Pairing a minibinder with a strand of a Bacillus DUF6941 protein

A methionine sits amid the binding site of this target, a DUF6941 family protein from Bacillus, on a strand whose backbone is available for pairing. Every structure and outcome described here is computed, and none rests on a binding measurement.

The target sequence, possibly one domain of the protein, is: MPMITNFVYCEQVESINQKPAIIGPLNFLNPKFIPGMFSFTVSFGVIGMDTERENTLKLMFLDPNDIEVAGTEVLNIPISLNPNEGKIPMEVRGFIANMEFKNVIFRSAGLYNTEIILNGESIGRSPIMVKGVEVE

The starting 64-residue binder is: MSERERRLRRLARQADFETKLTIDNGNIRYEFEQEYEYIDPDAPDEDAIRFKLIKIRIYRLPLN

That methionine is the target's Met99. The binder's first strand runs alongside it, pairing with the target from Ile96 to Lys102, while its helix covers the target's Pro35. Below, swapped residues always belong to the binder, and the partners they touch belong to the target.

The first round puts serine in place of Asn25, which hydrogen-bonds to Ser80. The variant ranks worse than the start. Serine bonds to the Gly94 backbone instead, perhaps a poor exchange in this setting.

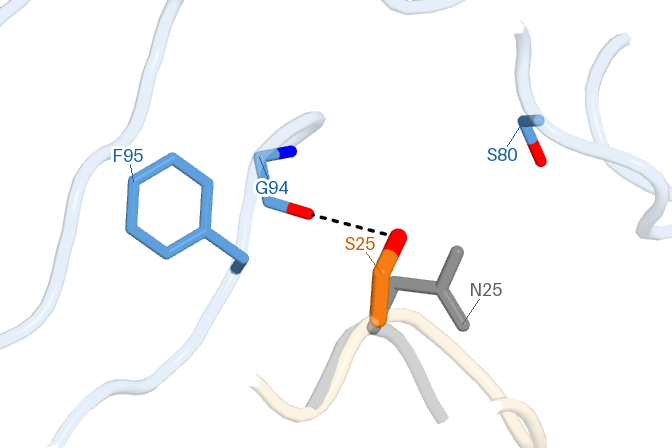
Serine in place of Asn25 near Ser80, Gly94 and Phe95, with the old side chain gray, the new one orange and target residues blue. Throughout, dashed lines are the polar contacts of just the one model drawn; the description keeps to bonds found in a majority of the models.

The second round combines glutamate in place of Arg10, arginine in place of Lys20 and tyrosine in place of Phe51. Arg10 has no lasting partner, Lys20 pairs with the Glu100 backbone and rests against that residue, and Phe51 covers Glu68, Val69 and Ala70. The modelled interaction gets weaker. Glutamate finds no partner, arginine keeps lysine's contacts, and tyrosine bonds to Glu68 and the Gly71 backbone, so the contacts leave the decline unexplained.

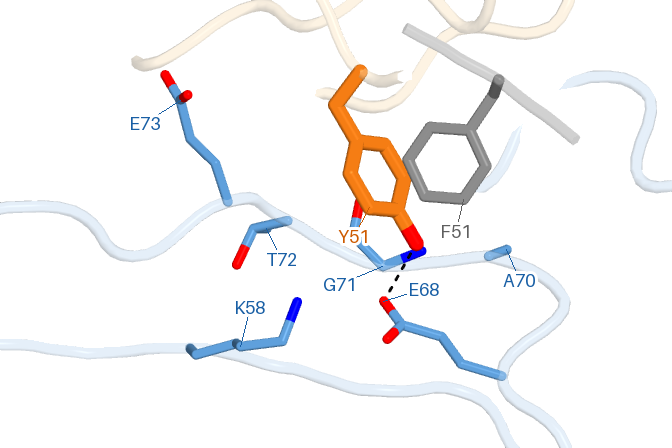
Tyrosine in place of Phe51 near Glu68 and Ala70 to Glu73, with the old binder laid onto the new pose.

The third round tries proline in place of Lys20, the strand partner of Glu100. This is a far poorer predicted binder, and the model cannot place it reliably. Proline lacks an amide hydrogen and probably interrupts the strand pairing.

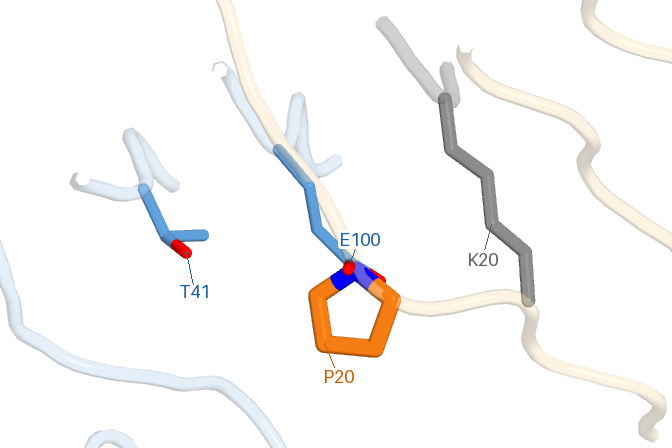
Proline in place of Lys20 near Thr41 and Glu100, laid onto the earlier design's pose.

In the fourth round, proline goes in place of Phe17, a loop residue lying against Ala70. The swap is predicted to destabilize the complex. Proline only grazes Lys102 and Asn103. The binder's Ala15 gains contact with the target's Ile105, but the binder's Asp16 loses its backbone bond to Asn103, and here the losses seem to prevail.

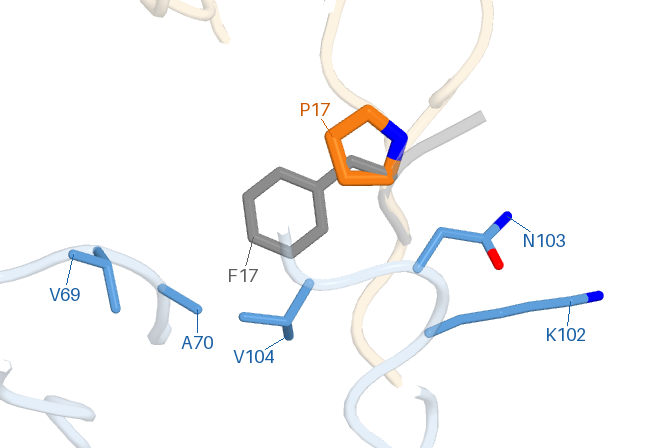
Proline in place of Phe17 near Ala70, Lys102 and Asn103.

The fifth round brings arginine in place of Glu18, aspartate in place of Asn27 and arginine in place of Tyr36. The originals respectively pair with and lean on Lys102, contact Leu81 and Asn82, and bond to the Gly71 backbone. The design ranks far worse. Arg18 retains only the backbone pairing, Asp27 bonds to the Asn82 backbone, and Arg36 rests on Ala70. Repulsion between Arg18 and Lys102 is one possible cause.

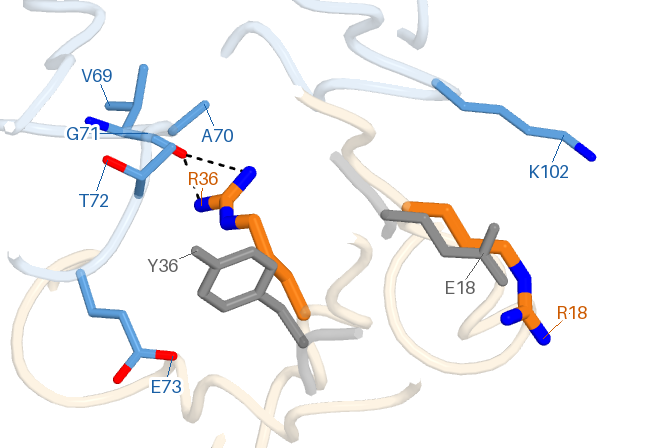
Arginines in place of Glu18 and Tyr36, with Val69 to Glu73 and Lys102.

The sixth round sets isoleucine in place of Lys20, opposite Glu100. The modelled interaction gets much weaker, with no dependable pose. Isoleucine can form strand hydrogen bonds, so the side chain apparently matters too: a long, positive one may suit the neighbouring glutamate.

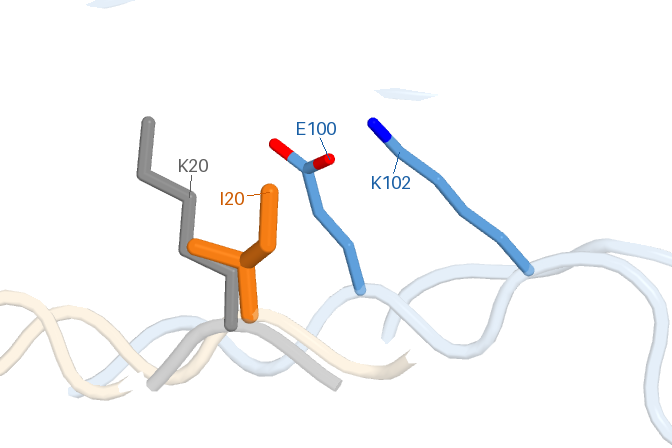
Isoleucine in place of Lys20 near Glu100 and Lys102.

The seventh round joins serine in place of Asn25, asparagine in place of Asp47 and tyrosine in place of Phe51. Asn25 bonds to Ser80, Asp47 has no regular partner, and Phe51 spans Glu68 to Ala70. The result is a better predicted binder, and all three swaps carry forward. Tyrosine bonds to Glu68 while covering Val69 and Ala70; serine brushes Gly94 and Phe95, and asparagine brushes Asp63, Ile67 and Arg107. The added hydroxyl or the removed negative charge may help, but neither is tested alone.

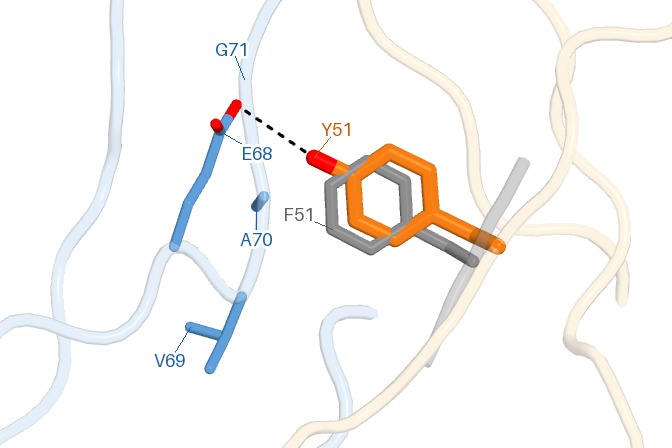
Tyrosine in place of Phe51 beside Glu68, Val69 and Ala70.

The eighth round introduces arginine in place of Lys20, methionine in place of Ile23 and glutamine in place of Arg29. The old residues meet, in turn, Glu100, the hydrophobic pair Ile77 and Phe95, and Ser15. Against the new best design so far, the variant ranks much worse. Its pose is too uncertain to yield contacts or a cause.

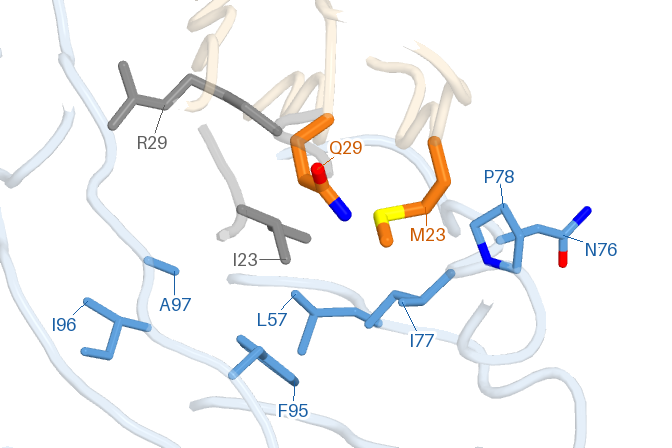
Methionine in place of Ile23 and glutamine in place of Arg29 near Ile77 and Phe95, laid onto the earlier design's pose.

The ninth round has phenylalanine in place of Asp16, glutamate in place of Asp24 and glutamate in place of Ile49. The aspartates make backbone bonds to Asn103 and Ile96, while Ile49 lies against Ile105 and Arg107. Together the swaps are predicted to destabilize the complex. Both backbone bonds survive, but Glu49 loses its partners, suggesting that hydrophobic contact is missed.

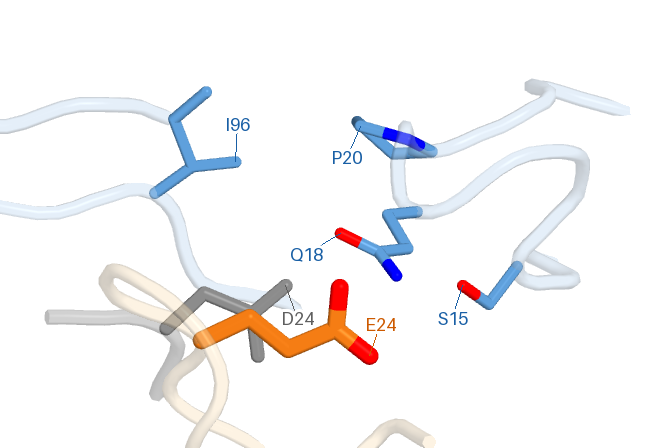
Glutamate in place of Asp24 near Ser15, Gln18 and Ile96.

The tenth round uses asparagine in place of Thr19, methionine in place of Gln34 and aspartate in place of Asn47. Thr19 touches Met99, Gln34 meets Thr72 and bonds to the Glu73 backbone, and Asn47 skims Asp63, Ile67 and Arg107. A far poorer predicted binder results. Asn19 keeps Met99 and bonds to the Gly71 backbone, Met34 contacts Thr72 and Leu75, and Asp47 is unengaged. Methionine's inability to replace glutamine's hydrogen bond may contribute.

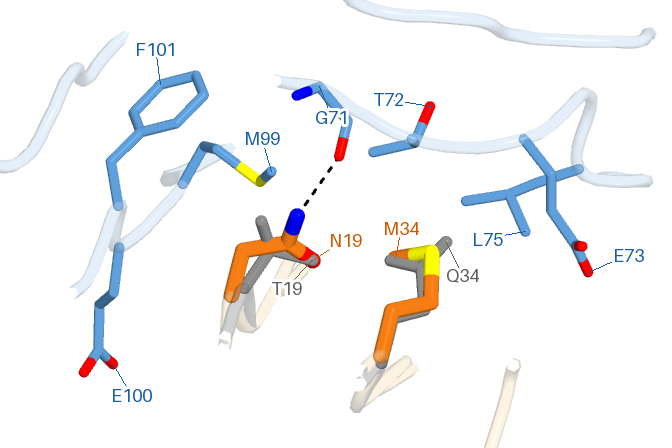
Asparagine in place of Thr19 and methionine in place of Gln34, near Gly71 to Glu73, Leu75 and Met99.

The eleventh round takes arginine in place of Glu18, lysine in place of Ile28 and phenylalanine in place of Arg29, whose partners are Lys102, Leu81 and Ser15 respectively. The modelled interaction weakens sharply. Arg18 again keeps only its backbone pairing, Lys28 scarcely reaches Ile79 and Ser80, and Phe29 holds nothing. Charge repulsion at Lys102 is again plausible, though the other losses could matter as much.

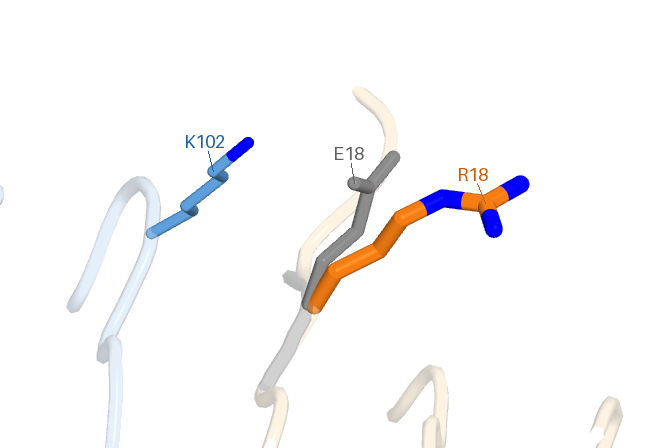
Arginine in place of Glu18 beside Lys102.

The twelfth round tests leucine in place of Thr19, which rests on Met99. The ranking is essentially unchanged, and threonine stays. Leucine touches Gly71, Thr72, Met99 and Phe101, so there seems to be room for a larger hydrophobic group but little reward.

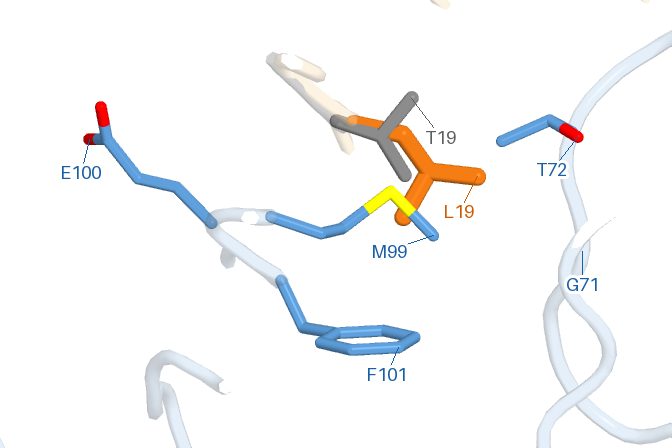
Leucine in place of Thr19 among Gly71, Thr72, Met99 and Phe101.

The thirteenth round puts lysine in place of Arg7, tyrosine in place of Leu11 and phenylalanine in place of Tyr30. Arg7 contacts Phe33 and Val135 and bonds to the Pro35 backbone, Leu11 fits against Pro35, Gly36, Met37 and Ile105, and Tyr30 covers Pro78. The design ranks far worse. Phe30 keeps Pro78, but Lys7 disengages and Tyr11 retains only Met37, which suggests that the helix has shifted from its seat.

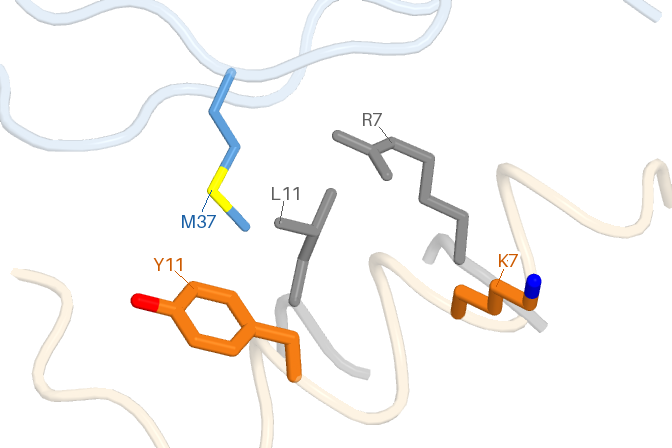
Tyrosine in place of Leu11 and lysine in place of Arg7 near Met37, with the old binder laid onto the new pose.

The fourteenth round returns to proline in place of Phe17, which now touches Ala70 and Val104. This time the swap is predicted to stabilize the complex, and it carries forward. As before, proline grazes Lys102 and Asn103, and the binder's Ala15 reaches Ile105; the binder's Arg4 also gains contact with Val135 and Glu136. These contacts do not fully explain the reversal, but the value of a stiffer loop presumably depends on the three swaps already adopted.

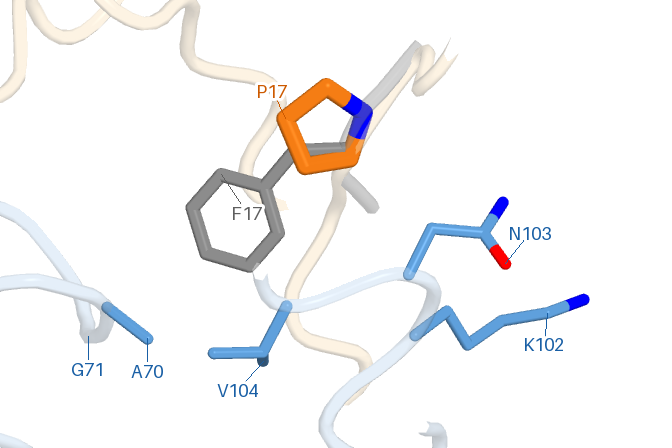
Proline in place of Phe17 near Ala70, Lys102, Asn103 and Val104.

The fifteenth round combines lysine in place of Arg13, arginine in place of Lys20 and valine in place of Ile23. Arg13 has no steady partner, Lys20 pairs with Glu100 and lies close to Lys102, and Ile23 touches Phe95. The variant is a poorer predicted binder than the best design so far. Lys13 stays free, Arg20 keeps only the backbone pairing, and Val23 still meets Phe95, perhaps less snugly.

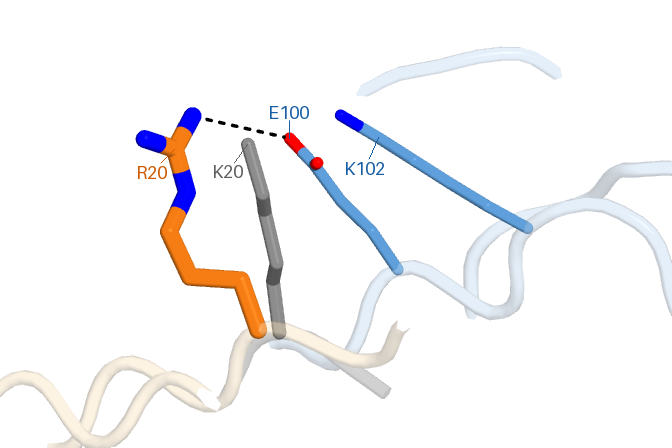
Arginine in place of Lys20 near Glu100 and Lys102.

The sixteenth round isolates arginine in place of Lys20, the neighbour of Glu100 and Lys102. The modelled interaction holds about steady, and lysine stays. Arginine reproduces lysine's contacts, so the previous decline more likely involves Val23 or Lys13.

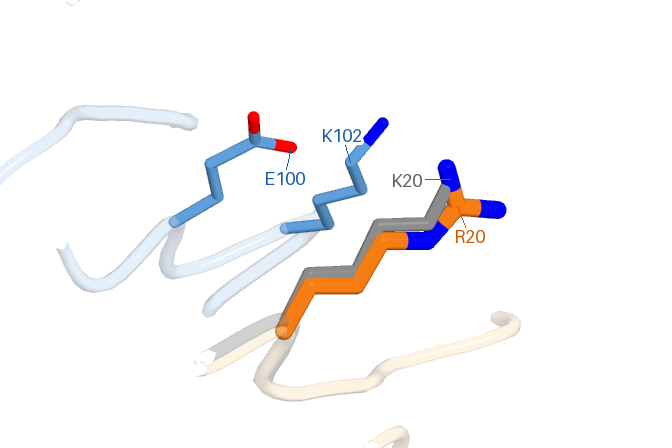
Arginine in place of Lys20 as a single swap, beside Glu100 and Lys102.

The best design overall comes from the fourteenth round and carries Pro17, Ser25, Asn47 and Tyr51. It ranks far better than the start, with a confidently predicted interface.

Its sequence is: MSERERRLRRLARQADPETKLTIDSGNIRYEFEQEYEYIDPDAPDENAIRYKLIKIRIYRLPLN

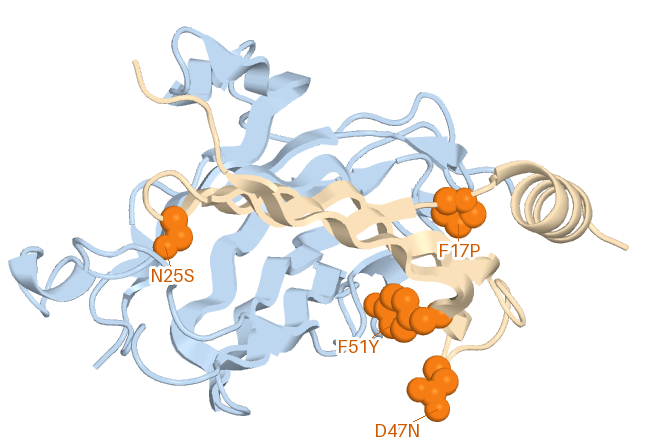
The final complex, with the target pale blue, the binder pale orange and side chains that differ from the start as orange spheres.

The predictions favor a binder whose residues 18, 20, 22 and 24 pair with the backbone of the target's Lys102, Glu100, Asn98 and Ile96. Position 20 does best with lysine or arginine, and proline and isoleucine should be avoided there. Between the paired residues, the binder's threonine or leucine at 19, Leu21 and Ile23 cover the target's hydrophobic Met99, Phe101 and Phe95.

Around this strand, the predictions favor keeping the binder's Arg7 and Leu11 over the target's Pro35, Gln34 bonded to the Glu73 backbone, a hydrophobic residue at 49 and tyrosine at 51 beside Glu68. Arginine at 18, facing the target's Lys102, is best avoided. These preferences come from combined swaps and are less certain. Proline at 17 is favored only in the company of Ser25, Asn47 and Tyr51, so a swap rejected in one design can merit another test once the binder has changed.